# Nanobody mutations against a DUF2553 family protein from Xylanibacillus composti

Target sequence (possibly one domain of the protein): MQIHIEQASMERTEDKRFVGKVYVRVEGHKQPYEIIVDSKNMKDWGYALYFQRDSGPEEEIDALDAYIDEHEDVFERIVQAAKDAYQEGKERD

Starting nanobody sequence: QVQLVESGGGLVQAGGSLRLSCAASGRTLDTYTMGWFRQAPGKEREIVGAIGPEPGNKYYADSVRGRVTISRDYAQNTVYLQMNSLKPEDTAVYYCAAGNVPLEDFMRDPDLVDYWGQGTQVTVSS

Predicted starting complex, target first:
């Protein structure tokens, strides 16, 4: 499965959590996705997966969910994109 | 009147697996976000994971990601939590929860939960 990270951002909330939003496309899938990652410590990450805009095929989002669950390196790549966006935001400010 | 009944808790050795079930009765909750919270002695109740009404709409908390899977059976009006690679730190009372709110609100604020189950004990021994 080929996953393309289109955009990433991360913010720190009022309760001191880091919340990242990562937008991805999968080659051959009909709709793009939004992935939310969250953490108190930048080490252990919560994860949620949505269609970015319009709902696509259920079998396609389920396949992506299973793929990320089976491939920790893909999950780490997604988290790193959000982390990089956070650091870039701090350096510009 | 909606009731949420958890089952599948118990004693398990570290590294083991359990499957929790939450059966809803009283009405269909197909527009609800449903999920699981847990509370260990002396700790605040924390979310474990949630599943929303839309396809692929799932959340897993940082403490359990990669070790749990949440699923929903609409025909049985039931939500499941499969827990693998269990650790002593997973020892807690696990509560099923349902709220008529989006997943992102449900996972952030337990005050938005409409219905709570009675809880099921999970104990992980070393």
């Amino acid at each position: 499965m080929q996953i393309h990270i289109e955009q990433a951002s991360m913010e720190r909330t009022e309760d001191k959590r880091f919340v990242g939003k990562v937008y991805v496309r999968v080659e051959g899938h009909k709709q793009p996705y939004e992935i939310i990652v969250d953490s108190k410590n930048m080490k252990d990450w919560g994860y949620a997966l949505y269609f970015q805009r319009d709902s696509g095929p259920e079998e396609e989002i389920d396949a992506l969910d299973a793929y990320i669950d089976e491939h920790e390196d893909v999950f780490e790549r997604i988290v790193q994109a959000a982390k990089d966006a956070y650091q870039e935001g701090k350096e510009r400010d | 009147q909606v009731q949420l009944v958890e089952s599948g808790g118990g004693l398990v050795q570290a590294g083991g697996s359990l499957r929790l079930s939450c059966a809803a009765s009283g009405r269909t909750l197909d527009t609800y976000t449903m999920g699981w919270f847990r509370q260990a002695p002396g700790k605040e109740r924390e979310i474990v994971g949630a599943i929303g009404p839309e396809p692929g709409n799932k959340y897993y908390a940082d403490s359990v990601r990669g070790r749990v899977t949440i699923s929903r059976d609409y025909a049985q009006n039931t939500v499941y939590l499969q827990m693998n690679s269990l650790k002593p730190e997973d020892t807690a009372v696990y509560y099923c929860a349902a709220g008529n709110v989006p997943l992102e609100d449900f996972m952030r604020d337990p005050d938005l939960v409409d219905y709570w189950g009675q809880g099921t004990q999970v104990t992980v021994s070393s």

The site on this DUF2553 protein combined strand residues, including Asp38 and Gly46 through Tyr50, with loop residues Asp44 and Trp45 and acidic helical residues such as Glu58, Asp65 and Glu72. The starting nanobody met it mainly through CDR2 and the adjoining framework, with Leu103 reaching in from CDR3. Numbering runs sequentially along each chain, without an antibody scheme.

Every structure and outcome here reflects how a predictive model saw the interface, and none came from an experiment. Each design was made from, and compared with, the best one so far, called the parent.

## Design 1: Pro55→Leu and Tyr59→Arg

In the binder's CDR2, Pro55 rested against target Glu58, while Tyr59 hydrogen-bonded to target Asp38 and packed against it, Gly46, Tyr47 and Ala48. Replacing both scored below the parent, and no reliable pose emerged. A flexible arginine may have covered the strand less well than a flat ring, but either mutation could have been responsible.

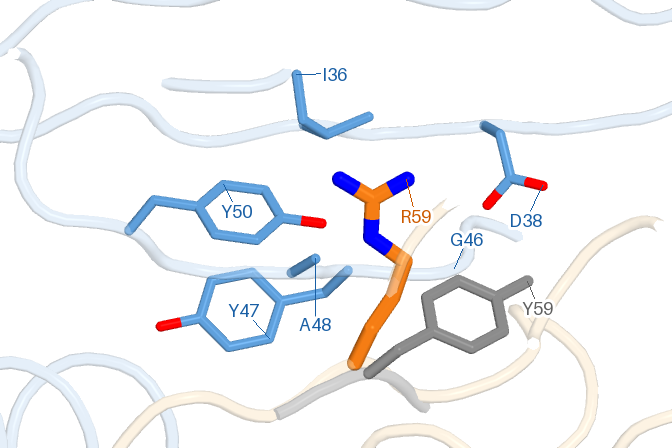
Tyr59→Arg overlaid on the parent's pose near target Asp38, Tyr47 and Ala48, with the old side chain gray, the new one orange and target residues blue. Throughout, dashed lines are the polar contacts of just the one model drawn; some don't hold up in repeat predictions, and the text doesn't count them.

## Design 2: Lys58→Tyr and Glu104→Asp

Binder Lys58, in CDR2, formed a salt bridge with target Asp65, and Glu104, in CDR3, only grazed target Tyr50. The pair scored below the parent and could not be placed confidently. Removing a positive charge beside an acidic helix was a plausible cause, although the shorter acid at 104 may have contributed.

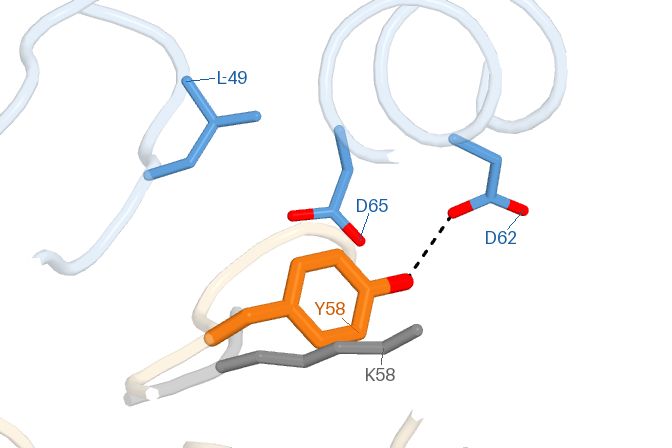
Lys58→Tyr with target Leu49, Asp62 and Asp65.

## Design 3: Tyr59→Trp

This time binder Tyr59, lying over target Asp38 and Gly46 through Ala48, changed alone. Tryptophan scored below the parent, with no dependable binding geometry. Aromatic character was apparently insufficient: the larger ring may have fitted poorly, and it lacked the tyrosine hydroxyl.

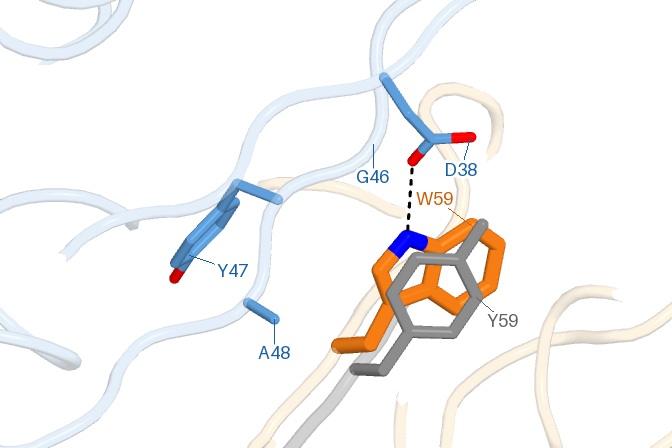
Tyr59→Trp with target Asp38, Gly46, Tyr47 and Ala48.

## Design 4: Leu103→Asn

Leu103 in the binder's CDR3 packed against target Tyr50. With asparagine there, the design scored below the parent and its pose became uncertain. A polar amide probably made a poorer partner for the aromatic ring than leucine's branched hydrocarbon.

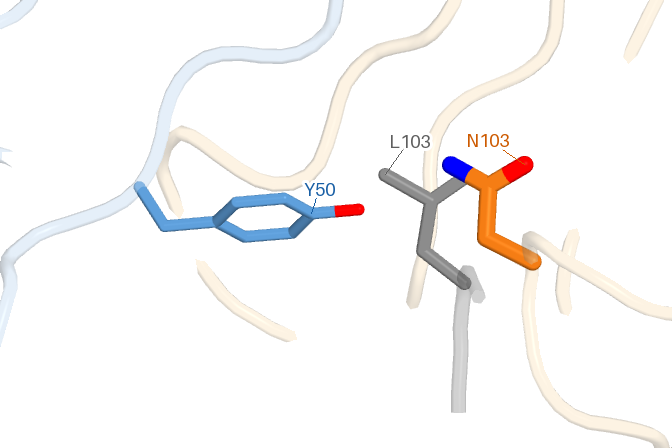
Leu103→Asn beside target Tyr50.

## Design 5: Pro55→Tyr

Binder Pro55, which leaned on target Glu58, was the sole position changed. This design scored above the starting nanobody and became the parent.

Tyr55 packed against Ser55 in a target loop. Binder Lys58 and Tyr60 gained packing against target Asp65, and Tyr60 also hydrogen-bonded to it, while Tyr59 lost touch with target Gly46. The ring's longer reach may have helped CDR2 settle more snugly against the helix.

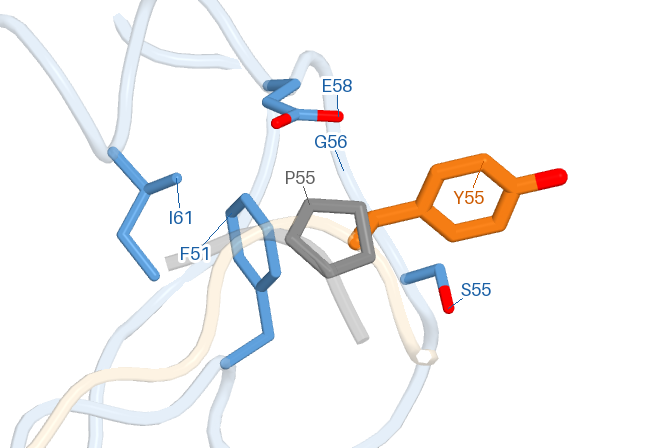
Pro55→Tyr among target Phe51, Ser55, Glu58 and Ile61.

## Design 6: Asn57→Tyr and Tyr59→Phe

In the new parent's CDR2, Asn57 packed against target Tyr50 and Tyr59 against target Ala48. The double mutant scored far below the parent, leaving no trustworthy pose. A ring at 57 may have crowded the strand, though the effect of losing the hydroxyl at 59 could not be separated from it.

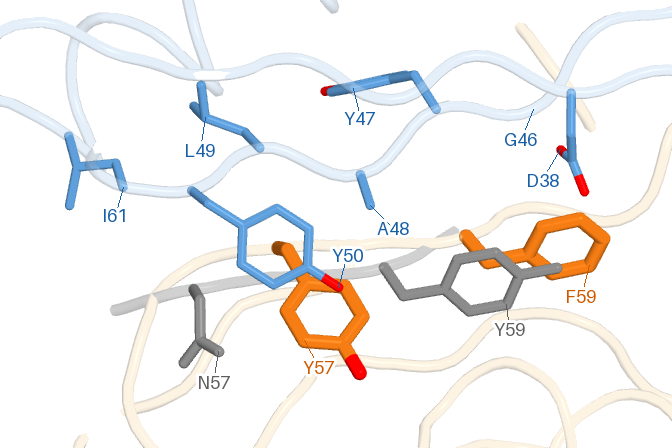
Asn57→Tyr and Tyr59→Phe with target Asp38, Ala48, Tyr50 and Ile61.

## Design 7: Asn57→Phe and Leu103→Phe

Binder Asn57 and Leu103 both touched target Tyr50. Two phenylalanines in their place scored far below the parent, and the complex was not confidently modelled. There may have been too little room around Tyr50 for two more rings. Bulk at 57 was shared with Design 6, but was never tested alone.

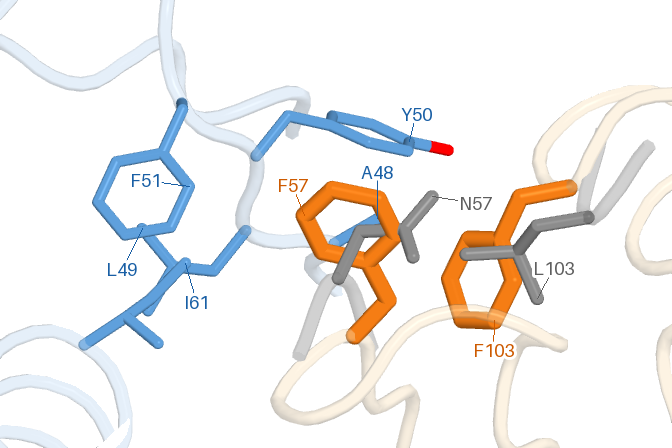
Asn57→Phe and Leu103→Phe around target Leu49, Tyr50 and Phe51.

## Design 8: Glu104→Arg and Arg108→Lys

Both mutations lay in the binder's CDR3, where Glu104 brushed target Tyr50 and Arg108 had no consistent partner. Together they scored above the parent, and both were carried forward.

Arg104 formed a salt bridge with target Glu34 and packed against Tyr50. Lys108 still made no steady contact, and binder Tyr60 lost its packing against target Asp65. Reversing the charge near Glu34 offered the likeliest explanation, although no single mutant confirmed it.

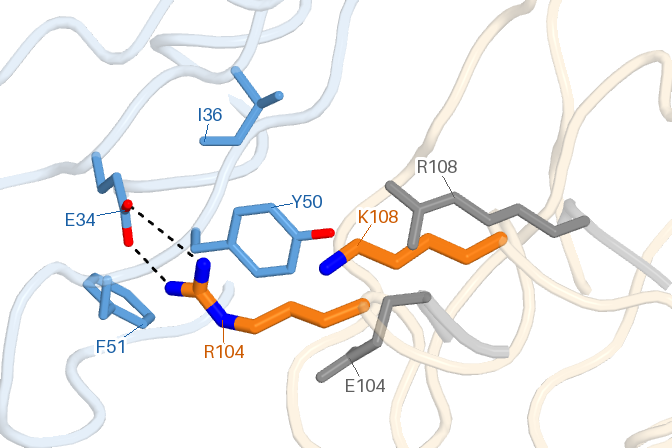
Glu104→Arg and Arg108→Lys, with target Glu34, Ile36 and Tyr50.

## Design 9: Tyr55→Arg

By now binder Tyr55 lay against target Phe51 as well as Ser55. Arginine scored below the parent. It packed against target Glu58 instead, without forming a salt bridge, and binder framework Arg72 lost its own bridge to that glutamate. The ring's packing seemed more useful here than an extra charge, which may have competed with Arg72.

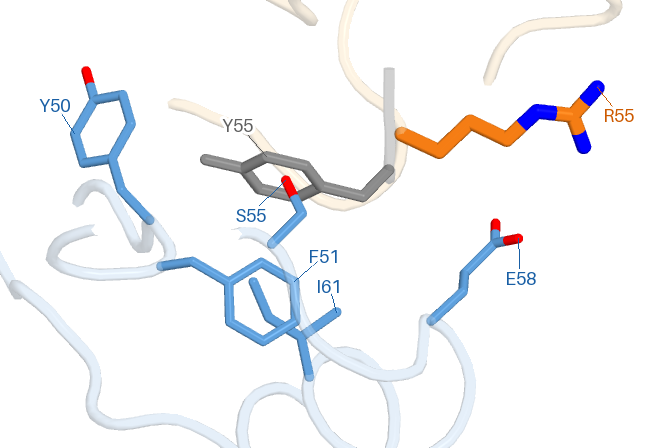
Tyr55→Arg with target Phe51, Ser55 and Glu58.

## Design 10: Asn57→Ser and Arg104→Pro

Binder Asn57 and Arg104 each packed against target Tyr50, and the arginine also paired with target Glu34. The result scored far below the parent, with no convincing pose. Proline could not supply the salt bridge and may have distorted CDR3, but this design alone could not clear serine of blame.

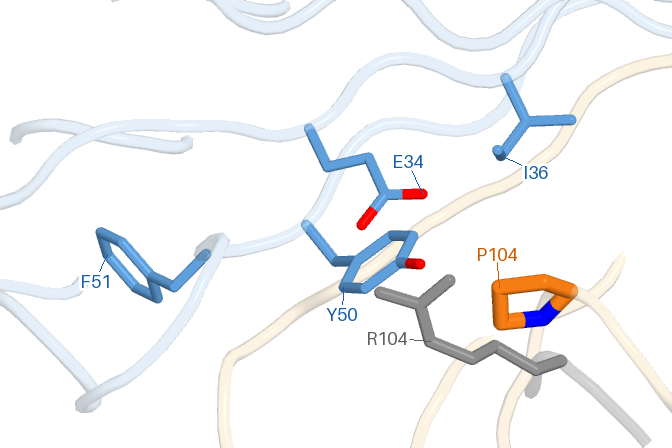
Arg104→Pro with target Glu34, Ile36 and Tyr50.

## Design 11: Asn57→Ser and Asn100→Trp

The same replacement of binder Asn57, beside target Tyr50, was combined with a mutation at CDR3 Asn100, which had no stable target contact. This combination scored far above the parent and took its place.

Ser57 kept the packing against Tyr50, Trp100 made no steady contact, and binder framework Thr69 gained packing against target Asp69. These contacts did not explain so large a gain. Serine may have eased a tight fit, or tryptophan may have steadied CDR3. Serine's presence here also pointed to proline as the likelier problem in Design 10.

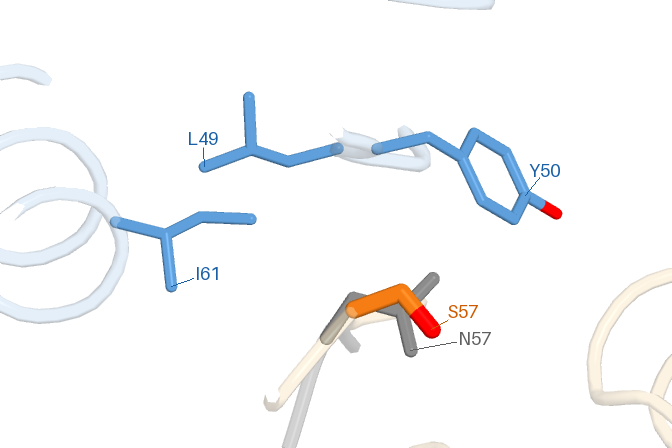
Asn57→Ser with target Leu49, Tyr50 and Ile61.

## Design 12: Glu54→Asp and Tyr55→Pro

In the binder's CDR2, Glu54 just reached target Glu58, while Tyr55 now covered target Phe51, Asp54 and Ser55. Shortening the acid and restoring the original proline scored far below the parent.

Binder Asp54 had no steady contact, and Pro55 touched target Ser55 and Glu58. Binder Lys58 gained a salt bridge to target Asp65 and Arg65 a hydrogen bond to the backbone of target Trp45, while Thr69 left target Asp69. The added polar contacts apparently could not offset the lost ring, though the change at 54 may also have mattered.

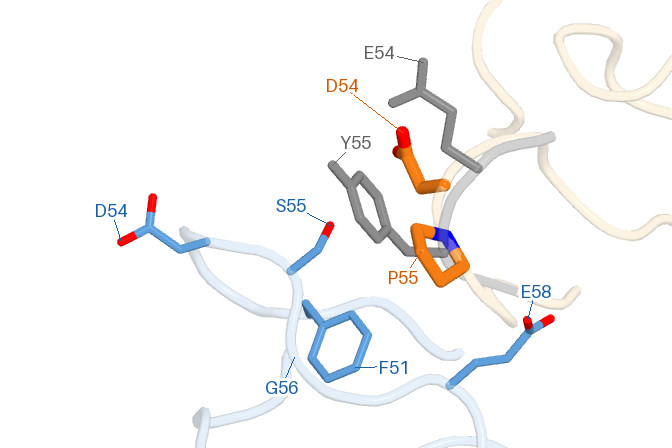
Tyr55→Pro and Glu54→Asp with target Phe51, Asp54, Ser55 and Glu58.

## Design 13: Tyr59→Met

Binder Tyr59 packed against target Ala48 in this parent. Methionine scored below it. Met59 still touched Ala48, so the contacts did not account for the drop. Taken with the other replacements at 59, the result suggested a preference for tyrosine's particular shape and hydroxyl.

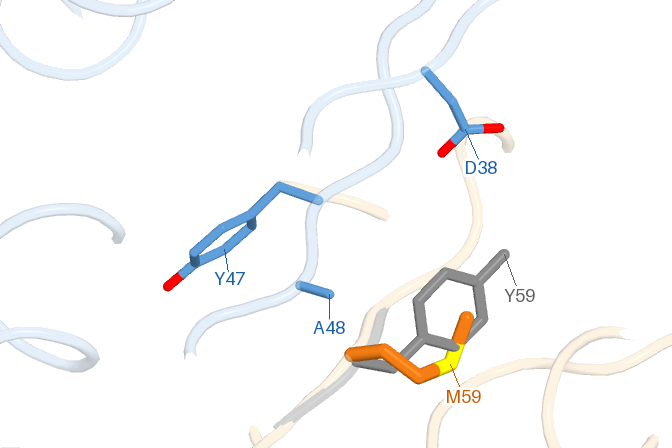
Tyr59→Met with target Asp38, Tyr47 and Ala48.

## Design 14: Tyr55→Gln and Arg104→Trp

Binder Tyr55 spanned target Phe51, Asp54 and Ser55, and Arg104 engaged target Glu34 and Tyr50. Exchanging both scored far below the parent. Gln55 kept only the Ser55 contact, while Trp104 skimmed Tyr50 and could not form the salt bridge. Both losses probably counted, in unknown proportions.

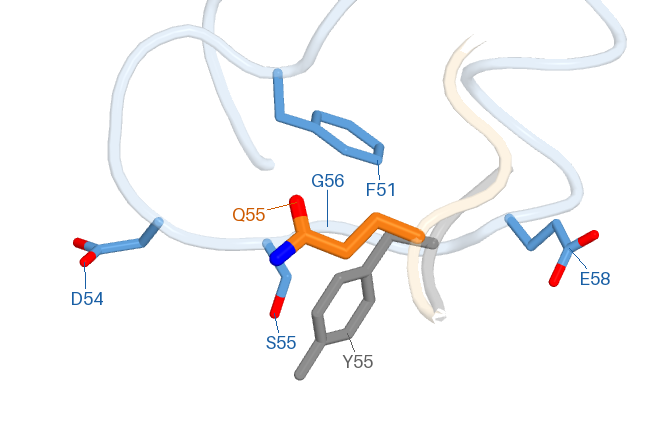
Tyr55→Gln with target Phe51, Asp54 and Ser55.

## Design 15: Tyr32→His

Tyr32, in the binder's CDR1, had no lasting contact with the target. Histidine scored about level with the parent, which was retained. His32 likewise stayed clear, consistent with a position outside the interface.

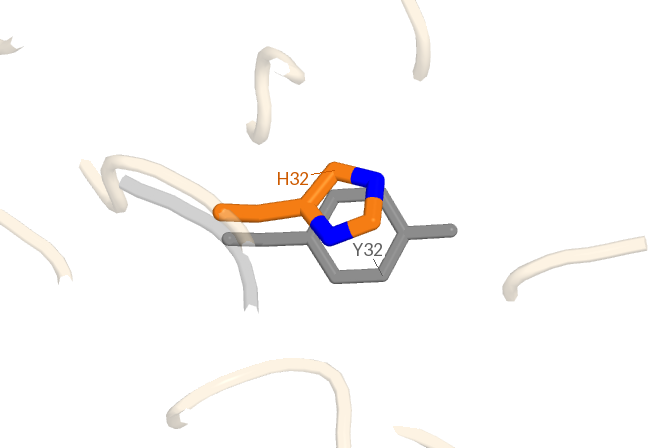
Tyr32→His, with no target residue close enough to be drawn.

## Design 16: Gly56→Ala and Lys58→Arg

In the binder's CDR2, Gly56 lightly touched target Glu58 and Ile61. Lys58 shared a backbone hydrogen bond with target Leu49, formed a salt bridge with target Asp62 and packed against Asp65. The two mutations together scored below the parent.

Ala56 packed against target Glu58. Arg58 kept the lysine's contacts, adding packing on target Ile61 and a salt bridge to Asp65. The extra contacts left the decline unexplained; the loop may have needed glycine's backbone freedom, or arginine may have been too bulky.

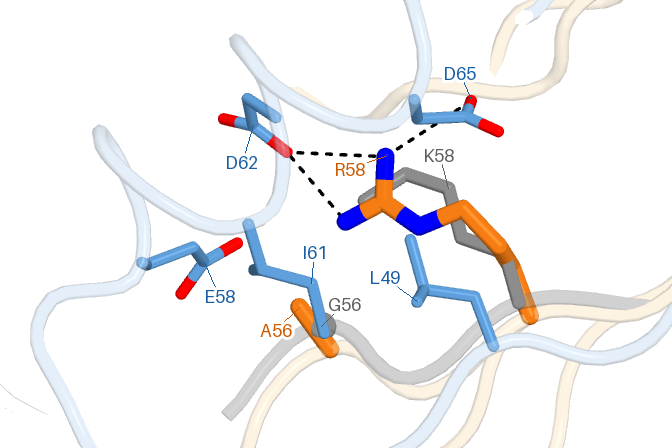
Lys58→Arg and Gly56→Ala with target Leu49, Glu58, Ile61, Asp62 and Asp65.

## The resulting nanobody

Design 11 was the best overall, carrying Pro55→Tyr, Asn57→Ser, Asn100→Trp, Glu104→Arg and Arg108→Lys. It scored far above the starting nanobody, with a confidently predicted interface.

Final sequence: QVQLVESGGGLVQAGGSLRLSCAASGRTLDTYTMGWFRQAPGKEREIVGAIGPEYGSKYYADSVRGRVTISRDYAQNTVYLQMNSLKPEDTAVYYCAAGWVPLRDFMKDPDLVDYWGQGTQVTVSS

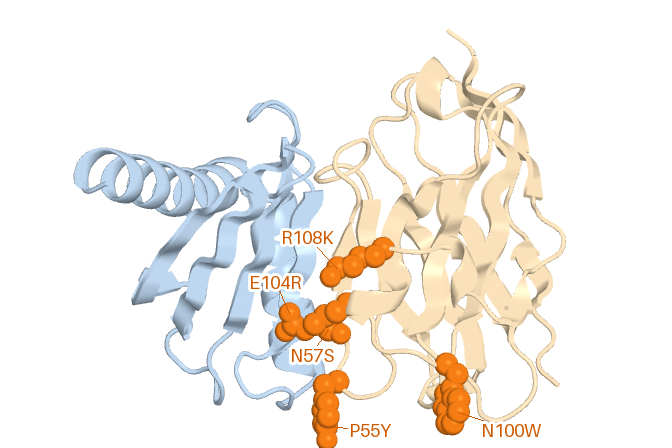
The whole final complex, with the target pale blue, the binder pale orange and side chains that differ from the start as orange spheres.

## What the predictions favored for this target

The modelled interface centered on the strand containing target Tyr47 through Tyr50. Binder Lys58 and Tyr60 made backbone hydrogen bonds to target Leu49 and Tyr47, respectively. Around them, the predictions favored tyrosine at binder 55 against the target's Phe51 and adjacent loop, and tyrosine at 59 over Ala48. Target Tyr50 appeared best served by a compact residue at binder 57, hydrophobic leucine at 103 and arginine at 104, which also reached target Glu34. Trp100 belonged to the best design, but its role remained unresolved.

Complementary charges lined the site. Binder Lys58 paired with target Asp62, framework Arg65 with target Glu72, framework Arg72 with target Glu58, and framework Asp62 with target Arg17. Binder Tyr60 and Tyr74 added hydrogen bonds to target Asp65 and Glu58, respectively. These framework positions were never mutated.

Single mutations argued against arginine at 55, tryptophan or methionine at 59, and asparagine at 103. Paired mutations, less conclusively, argued against rings at 57, replacing Arg104 and altering Gly56 or Lys58. Near this acidic surface, added positive charge was not always favored, and more contacts did not guarantee better predicted binding.